Side-chain preferences of a nanobody directed against the Pseudonocardia protein YloU

The site considered here, on the alkaline shock family protein YloU from Pseudonocardia, poses a mixed chemical problem. An alanine-rich helix offers a shallow, nonpolar surface, a neighboring strand exposes backbone hydrogen-bonding groups, and a loop alongside carries several arginines. A binder has to accommodate all three within a small area. Nothing here is measured experimentally: all structures and effects on binding are computational predictions.

Target sequence: MPDVPDRAADVAAAVLAHPDIARLDGGPFGTVASYRPGRRRLLGVRIGAGDEPVELAVVVRLGTPLPQLAEELGAVVRGVLGPVPVEVTFSDVVSAPGPAAARPGGDRPDP

Starting nanobody sequence: QVQLVESGGGLVQAGGSLRLSCAASGSSFSILLMGWYRQAPGKQREVVATSTSGGTTNYADSVKGRFTISRDNDKNTVDLQMNNLKPEDTADYYCRASVLIDDEAFTAYWGQGTQVTVSS

Co-folded model of the target and the binder:
């Protein structure tokens, strides 16, 4: 039924509300996605069948330690869908949003 | 590409009110969520309030009952009414829009921010 893509969009919106999330993507293998009838796939959220985990794939801003961020995102998903297992993939880490100040050393900018 | 334009910040006495506004513009996108975020000096940026296109709202615990988010889907605007302001509400306030680009890609855009200062 078409309700599955609606739930995935609700999860994606809730996840994107977290300020450390820059975007959702399909993960390293392009497999984290949801399908809507007659439309392109939605990247970044896959709600599995039965007791399968909900999968997230996100690109994040450098800042919060990733294990802590994964716990926070799991709680966000469960706030939308109820008690489900959640697996989070961090596909990339990017600089702060908007124009970023230059950083000494030439490495990836910190938040 | 989505552009966000914020207005309404300023200096206000504790107990006072301000109203922030944000308008989103651009092409080839659907806005799923708009919201207000803030960053006080020395702190991480945090969510203040969000509103989905379907009308679901969420608030940080520290602002519940004092702040009200409202959204106009036709104008792609989101406003934040801030009442009973406290010095701890002093921060840069940023509009953020979470969007679906080309019916596939979820991403977020930020405004440049507006300063709110609440004096004792």
């Amino acid at each position: 039924m078409p309700d599955v893509p609606d739930r995935a969009a609700d999860v994606a919106a809730a996840v994107l509300a977290h300020p450390d999330i820059a975007r959702l993507d399909g993960g390293p293998f392009g497999t984290v996605a949801s399908y809507r009838p007659g439309r392109r796939r939605l990247l970044g959220v896959r709600i599995g069948a039965g007791d399968e985990p909900v999968e997230l794939a996100v690109v994040v801003r450098l800042g919060t330690p990733l294990p802590q961020l994964a716990e926070e995102l799991g709680a966000v998903v469960r706030g939308v869908l109820g008690p489900v297992p959640v697996e989070v993939t961090f596909s990339d880490v990017v600089s702060a949003p908007g124009p970023a100040a230059a950083r000494p050393g030439g490495d990836r900018p910190d938040p | 590409q989505v552009q966000l334009v914020e207005s309404g910040g300023g200096l206000v006495q504790a107990g006072g009110s301000l109203r922030l506004s944000c308008a989103a513009s651009g092409s080839s996108f659907s806005i799923l969520l708009m919201g207000w975020y803030r960053q006080a000096p020395g702190k991480q940026r945090e969510v203040v309030a969000t509103s989905t296109s379907g009308g679901t709202t969420n608030y940080a615990d520290s602002v519940k009952g004092r702040f009200t988010i409202s959204r106009d889907n036709d104008k792609n605007t989101v406003d934040l009414q801030m009442n009973n302001l406290k010095p701890e509400d002093t921060a840069d306030y940023y509009c953020r829009a979470s969007v679906l680009i080309d019916d596939e890609a979820f991403t977020a855009y930020w405004g440049q921010g507006t300063q709110v200062t609440v004096s004792s």

Residues are numbered sequentially along each chain, without an antibody numbering scheme. In the starting model, the binder's CDR1 and framework Tyr37 meet the helix around target Ala13 and Ala17, while CDR3 reaches the helix, strand and loop. Each variant is built on the running best and compared with it.

The first variant has leucine in place of Arg96 and arginine in place of Phe106, both in CDR3. Arg96 hydrogen-bonds to the backbone of target Leu16 and Ile21. Phe106 lies against target Ala12, Leu16, Leu24 and Leu42 and pairs with the Leu24 backbone. With these mutations, predicted binding falls sharply, and no reliable pose emerges. Removing hydrogen-bond donors and putting a charge among leucines could each be responsible.

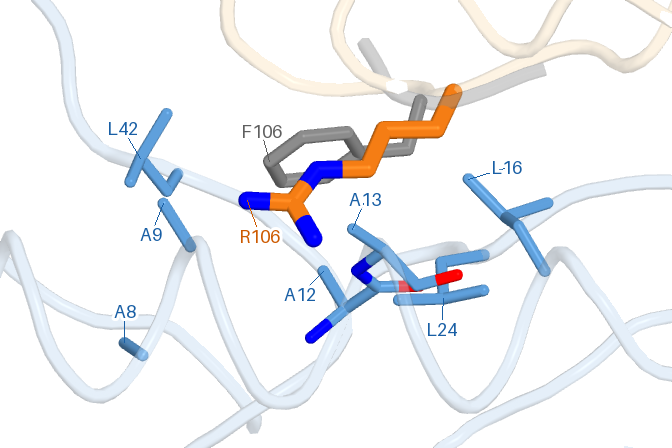
Arginine in place of Phe106 near target Leu16, Leu24 and Leu42, laid onto the earlier pose, with the old side chain gray, the new one orange and target residues blue. Here and below, any dashes link polar atoms that lie close in one sampled model; the discussion ignores those that don't recur across predictions.

Valine in place of Thr50 alters a CDR2 residue that grazes target Ala17. Computed binding is essentially unaltered, so the starting design is kept. Valine meets Ala17 more fully, but the pose shifts, Phe106 leaves target Leu24, and Asp103 loses a hydrogen bond to target Arg36. Gain and losses may cancel.

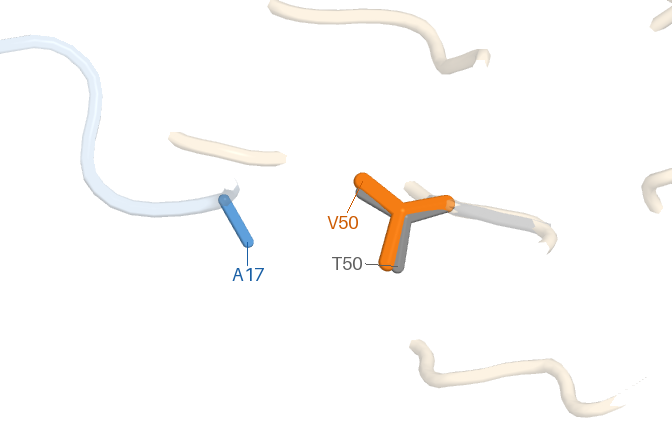
Valine in place of Thr50 beside target Ala17, with the old binder laid onto the new pose.

Aspartate in place of Leu100 changes a CDR3 residue resting on target Leu42. In silico this looks like an upgrade, and it becomes the running best. Asp100 forms a salt bridge with target Arg40, suggesting that an acid suits this edge of the basic loop. The pose also shifts: Leu33 gains target Leu16 and Ala105 gains target Leu43, while Phe106 loses target Ala12 and Asp103 loses its hydrogen bond to target Arg36.

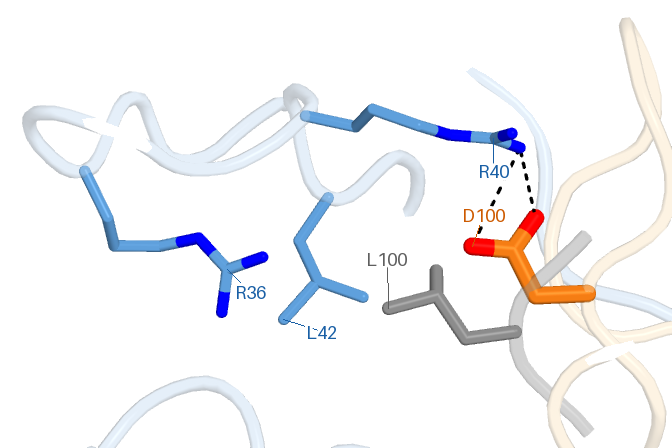
Aspartate in place of Leu100, with target Arg36, Arg40 and Leu42.

Arginine in place of Ser98 is paired with isoleucine in place of Ala105. These small CDR3 residues touch target Leu16 and target Leu24 and Leu43, respectively. Predicted binding strength is far lower than for the running best, and the complex cannot be placed with confidence. Either larger side chain may crowd the target's leucines.

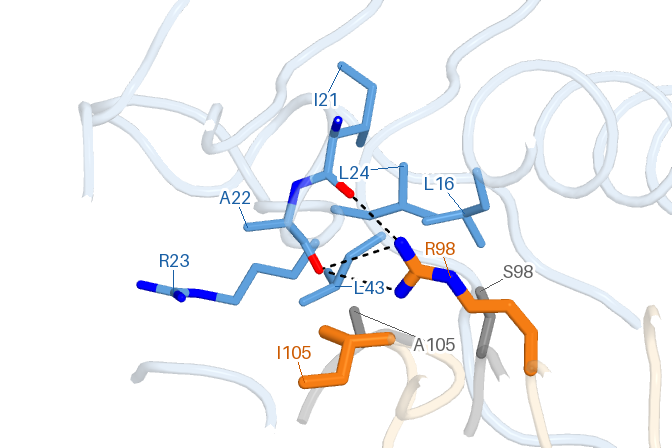
Arginine in place of Ser98 and isoleucine in place of Ala105, with target Leu16, Leu24 and Leu43.

Lysine in place of Asp102 accompanies asparagine in place of Thr107. In CDR3, Asp102 brushes target Arg40 and Thr107 leans on target Arg23. With both mutations, modelled binding falls. The pose moves, Asn107 stays against Arg23, and Lys102 finds no stable partner. Charge reversal near the arginine loop is a plausible cause, though it is not isolated.

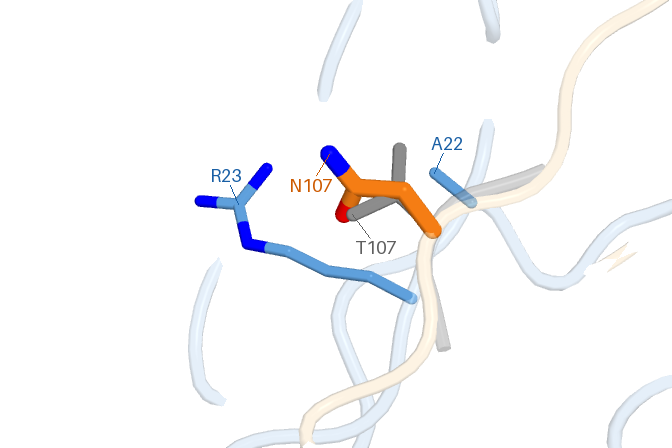
Asparagine in place of Thr107, with target Ala22 and Arg23.

Another variant has asparagine in place of Asp103, a CDR3 residue now only skimming target Arg40, and alanine in place of Thr107, the neighbor of target Arg23. The computed result is much weaker binding, with no dependable pose. Less negative charge near the loop or less surface against Arg23 could account for it.

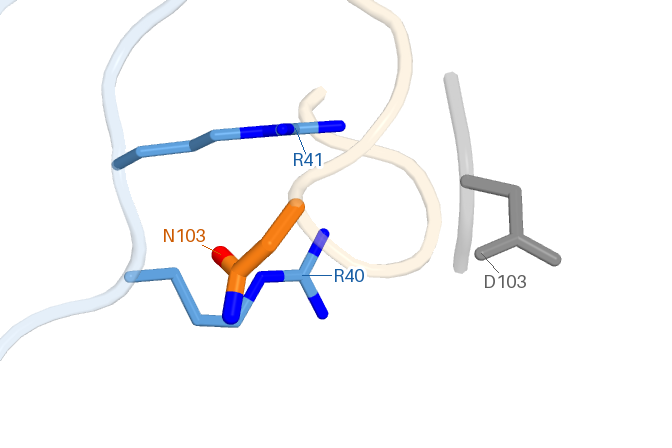
Asparagine in place of Asp103 near target Arg40 and Arg41, laid onto the earlier pose.

Tryptophan is placed at both Thr50, which lightly touches target Ala17, and Asp100, the salt-bridge partner of target Arg40. In silico this looks like a severe downgrade, and the binder's placement is uncertain. The acid is gone, and either bulky ring may be hard to accommodate.

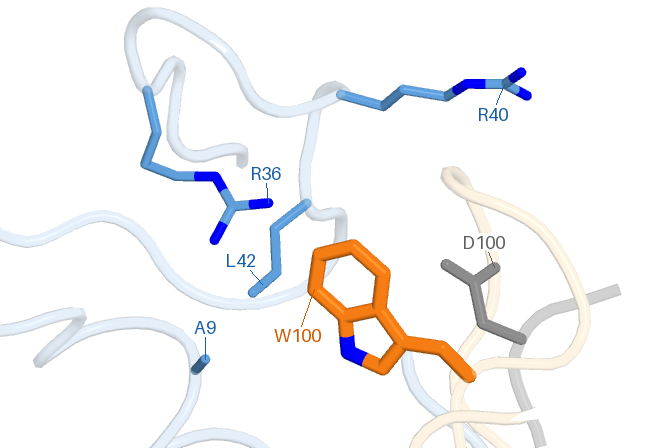
Tryptophan in place of Asp100, with target Arg36, Arg40 and Leu42.

Alanine in place of Ser98 comes with tyrosine in place of Phe106. Both old residues contact target Leu16, and Phe106 also covers target Leu42. Predicted binding strength is far higher than for the running best, and both mutations are carried forward. The nonpolar contacts persist, and the Tyr106 backbone restores the pairing with target Leu24 seen at the start, although Leu33 leaves target Leu16 and Asp100 loses its salt bridge to target Arg40. A methyl group may suit Leu16 better than a hydroxyl, and tyrosine may seat CDR3 better against the strand, but the contributions cannot be separated.

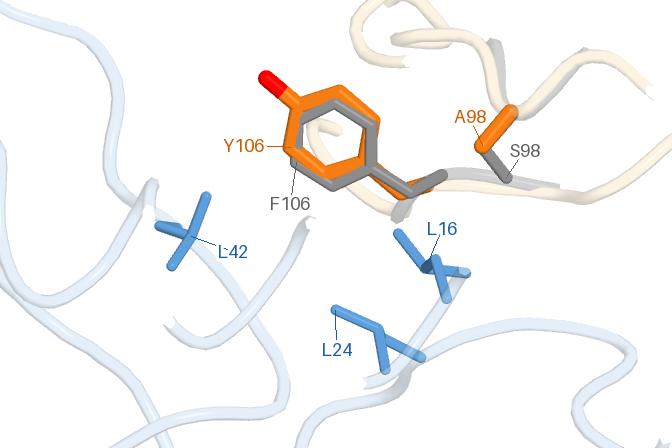
Alanine in place of Ser98 and tyrosine in place of Phe106, with target Leu16, Leu24 and Leu42.

Methionine in place of Leu32 is combined with phenylalanine in place of Arg96. Leu32, in CDR1, covers target Ala12 and Ala13, while Arg96 now hydrogen-bonds to the backbone of target Leu16, Ala17, His18 and Ile21. With these mutations, predicted binding drops steeply and no pose is well defined. Phenylalanine cannot donate to the carbonyls at the helix end, a likely cost, although methionine may also contribute.

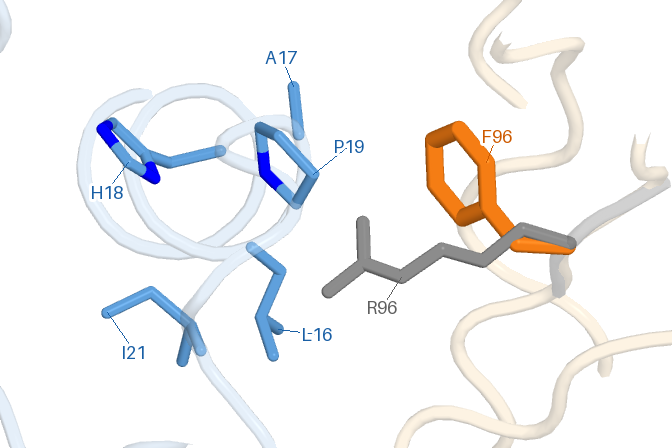
Phenylalanine in place of Arg96 near target Leu16, Ala17, His18 and Ile21, laid onto the earlier pose.

Tyrosine in place of Leu32, over target Ala12 and Ala13, is joined by phenylalanine in place of Asp103, which has no persistent target contact at this stage. Computed binding is much weaker, without a trustworthy pose. The ring may fit the helix poorly, or the lost acid may matter at longer range.

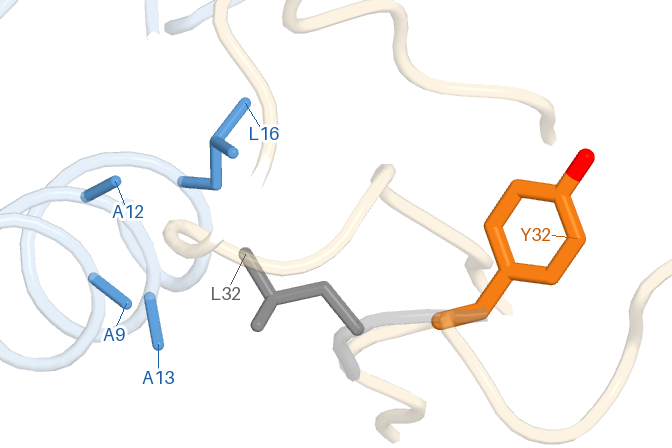
Tyrosine in place of Leu32 near target Ala12 and Ala13, laid onto the earlier pose.

Aspartate in place of Leu32 alone changes the same contact with target Ala12 and Ala13. In silico it looks like a large downgrade. Asp32 holds no lasting contact, and framework Tyr94 loses target Pro99, though Tyr106 gains target Ala12. The alanine methyl groups probably offer a carboxylate nothing in return for the water it would shed.

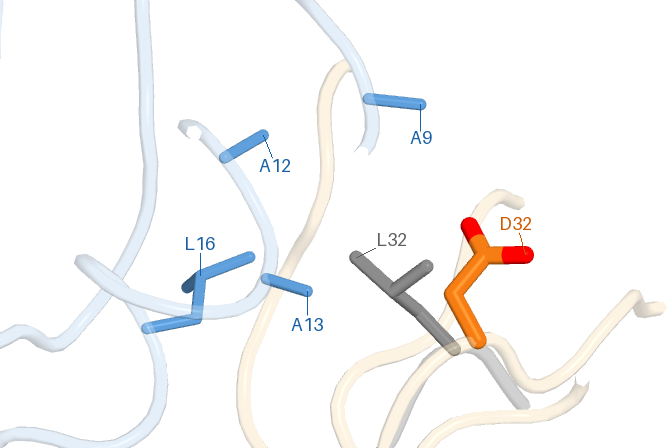
Aspartate in place of Leu32, with target Ala9, Ala12, Ala13 and Leu16.

Threonine in place of Ala105 and serine in place of Ala108 add hydroxyls to CDR3. Ala105 touches target Leu43, and Ala108 pairs with the backbone of target Ala22. Expected binding strength is far below that of the running best. Ser108 keeps the pairing and adds a hydrogen bond to Ala22, but Thr105 loses its contact and Leu32 comes away from target Ala12 and Ala13. The extra hydrogen bond apparently does not repay the lost nonpolar contacts.

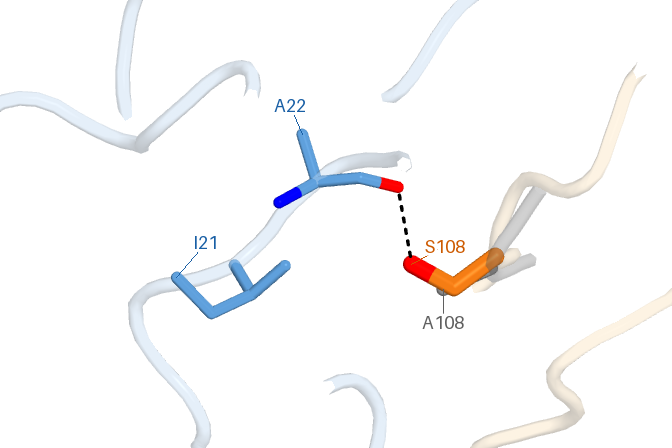
Serine in place of Ala108, with target Ile21 and Ala22.

Aspartate in place of Thr50 introduces a charge at the glancing contact with target Ala17. With this mutation, predicted binding falls sharply. Asp50 still only grazes Ala17, and Tyr106 gains target Ala12, so the contacts do not explain the result. Since valine is tolerated here, partial burial of an unpaired charge is one possibility.

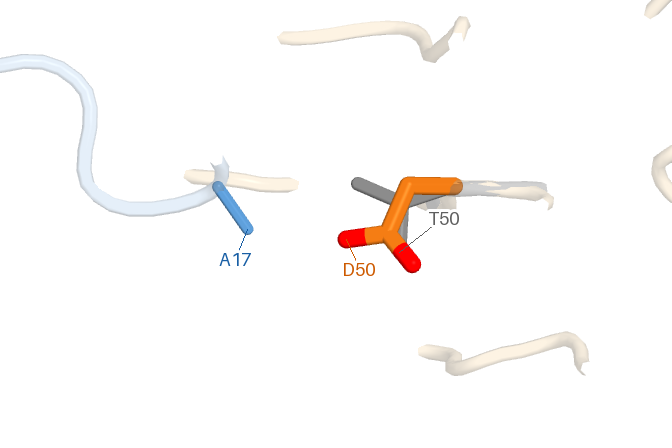
Aspartate in place of Thr50, beside target Ala17.

Serine in place of Arg96, the donor to the target backbone around the helix end, is paired with isoleucine in place of Ala105, which adjoins target Leu43. Computed binding is much weaker, and no settled pose is found. Serine is presumably too short to replace arginine's hydrogen bonds, but isoleucine at 105 also appears in an earlier poorly predicted variant.

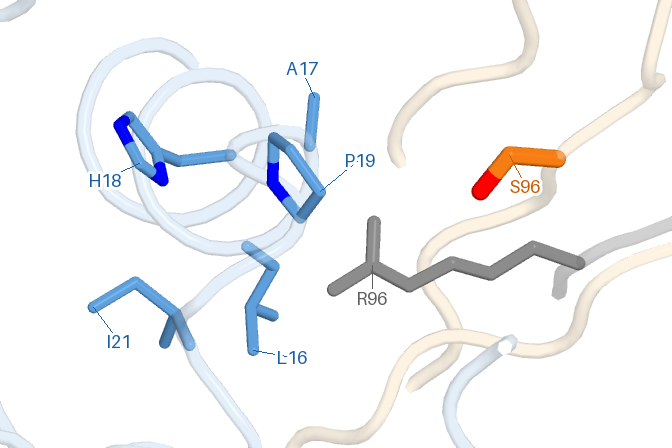
Serine in place of Arg96, with target Leu16, Ala17, His18 and Ile21.

Asparagine in place of Leu32 puts a neutral polar group at the contact with target Ala12 and Ala13. In silico this looks like a major downgrade. Asn32 makes only faint contact with target Ala13 and Leu16. Together with the aspartate result, this suggests that losing leucine's nonpolar surface is costly even without added charge.

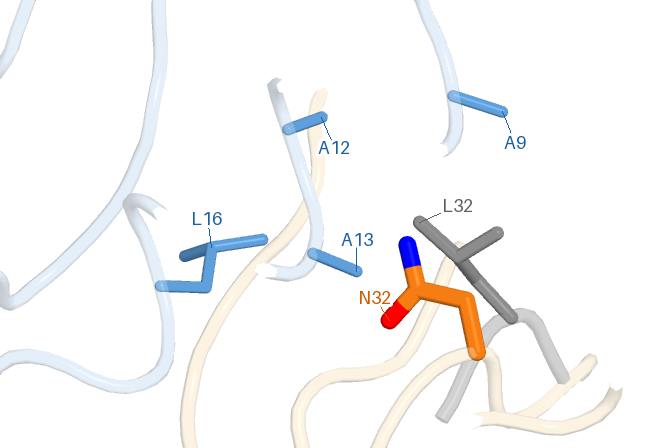
Asparagine in place of Leu32, with target Ala12, Ala13 and Leu16.

Tryptophan replaces both Asp102, which now has a backbone hydrogen bond with target Arg40, and Thr107, beside target Arg23. Predicted binding strength is far lower than for the running best. Trp107 spreads over target Arg23, Asp107 and Arg108, and the binder's Asp100 regains target Arg40, but Trp102 has no steady partner. The added contacts may not offset losing an acid and its hydrogen bond at the loop.

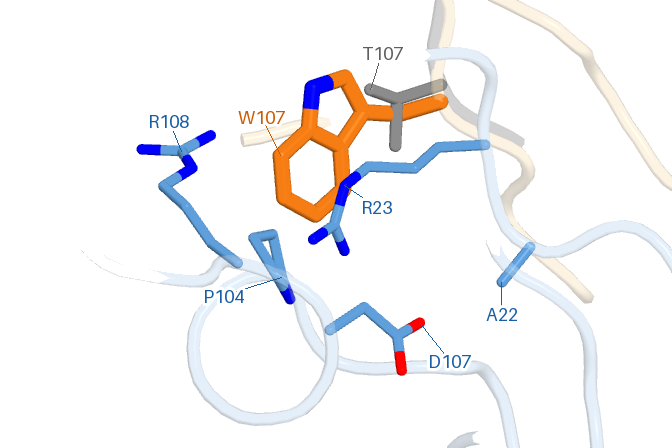
Tryptophan in place of Thr107, with target Arg23, Asp107 and Arg108.

Serine in place of Leu33, a CDR1 residue lying on target Ala17, comes with methionine in place of Ala98, next to target Leu16. With both mutations, modelled binding drops steeply and the pose is unresolved. Serine probably uncovers the helix and methionine may crowd it, and either could suffice.

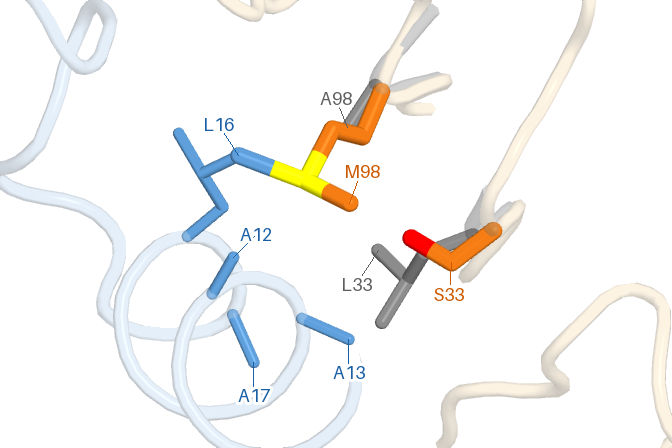
Serine in place of Leu33 and methionine in place of Ala98, with target Leu16 and Ala17.

Serine in place of Gly54 and isoleucine in place of Thr57 alter two CDR2 residues with no regular target contact. Computed binding is tighter, and this variant becomes the running best. Ser54 just reaches target Asp10, Ile57 remains off the target, and nearby Thr52 now meets target Ala13. CDR2 may settle closer to the helix, but neither mutation can be credited alone.

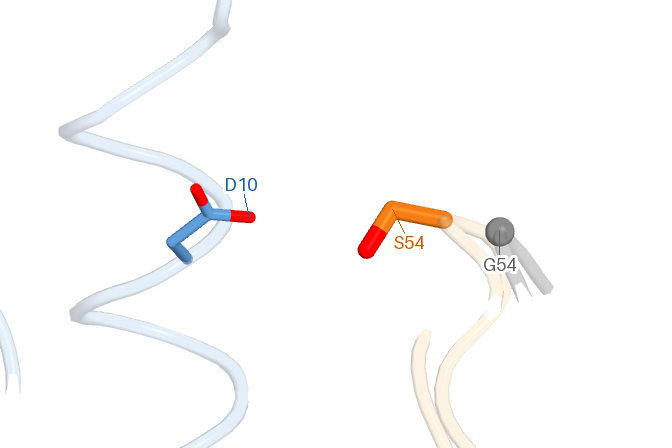
Serine in place of Gly54, near target Asp10.

Aspartate in place of Leu32, over target Ala12 and Ala13, is combined with valine in place of Thr107, against target Arg23. In silico this looks like a large downgrade. Val107 retains Arg23, but Asp32 disengages, the pose shifts, and Thr52 and Ala105 lose target Ala13 and Leu43, respectively. Aspartate is the likelier cause, given its predicted effect alone.

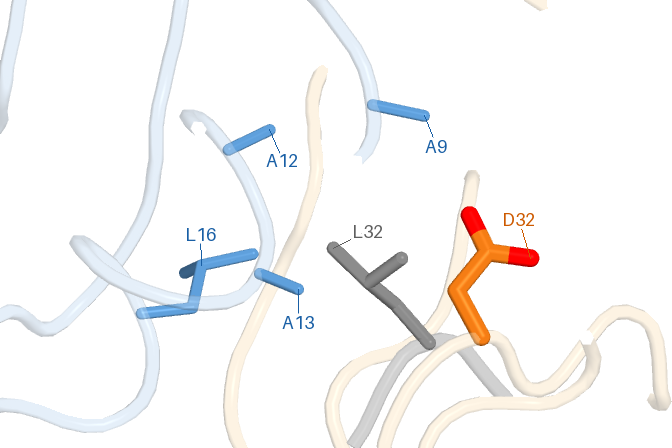
Aspartate in place of Leu32, with target Ala12, Ala13 and Leu16.

The best design overall carries Ser54, Ile57, Ala98, Asp100 and Tyr106. Its interface is modelled with confidence, and it is predicted to bind far better than the starting nanobody.

Final sequence: QVQLVESGGGLVQAGGSLRLSCAASGSSFSILLMGWYRQAPGKQREVVATSTSSGTINYADSVKGRFTISRDNDKNTVDLQMNNLKPEDTADYYCRAAVDIDDEAYTAYWGQGTQVTVSS

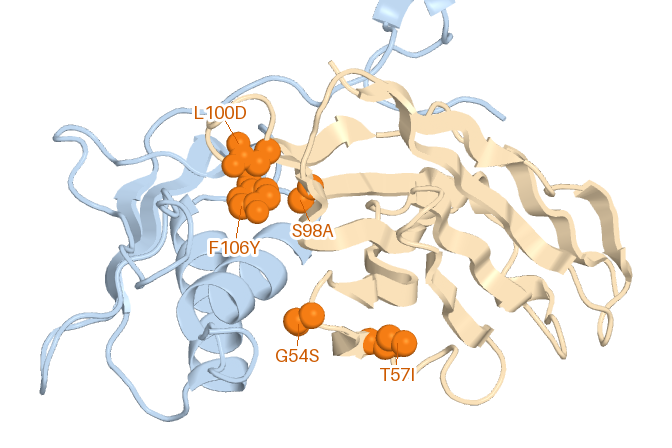
The final complex, with the target pale blue, the binder pale orange and side chains that differ from the start as orange spheres.

Along the target helix, the predictions favor a nonpolar cover: binder Leu32 over Ala12 and Ala13, Leu33 over Ala17, small Ala98 against Leu16, and an aromatic at 106, tyrosine in the best design, spanning Leu16 and Leu42. Thr52 adds contact with target Ala13. At the helix end they favor keeping Arg96 as a donor to the target backbone, supported by Tyr37, although arginine is only ever replaced alongside another mutation. Binder residues 106 and 108 pair through their backbones with target Leu24 and Ala22, while small Ala105 meets target Leu43 and Thr107 meets target Arg23. Facing the basic loop, acids are favored, with Asp100 bridging to target Arg40 and Asp103 to Arg40 and Arg41 in the final model.

The clearest things to avoid, on these predictions, are aspartate or asparagine at binder position 32 and aspartate at 50. Evidence from paired mutations also argues against long side chains at 98, enlarging 105, and removing the CDR3 acids.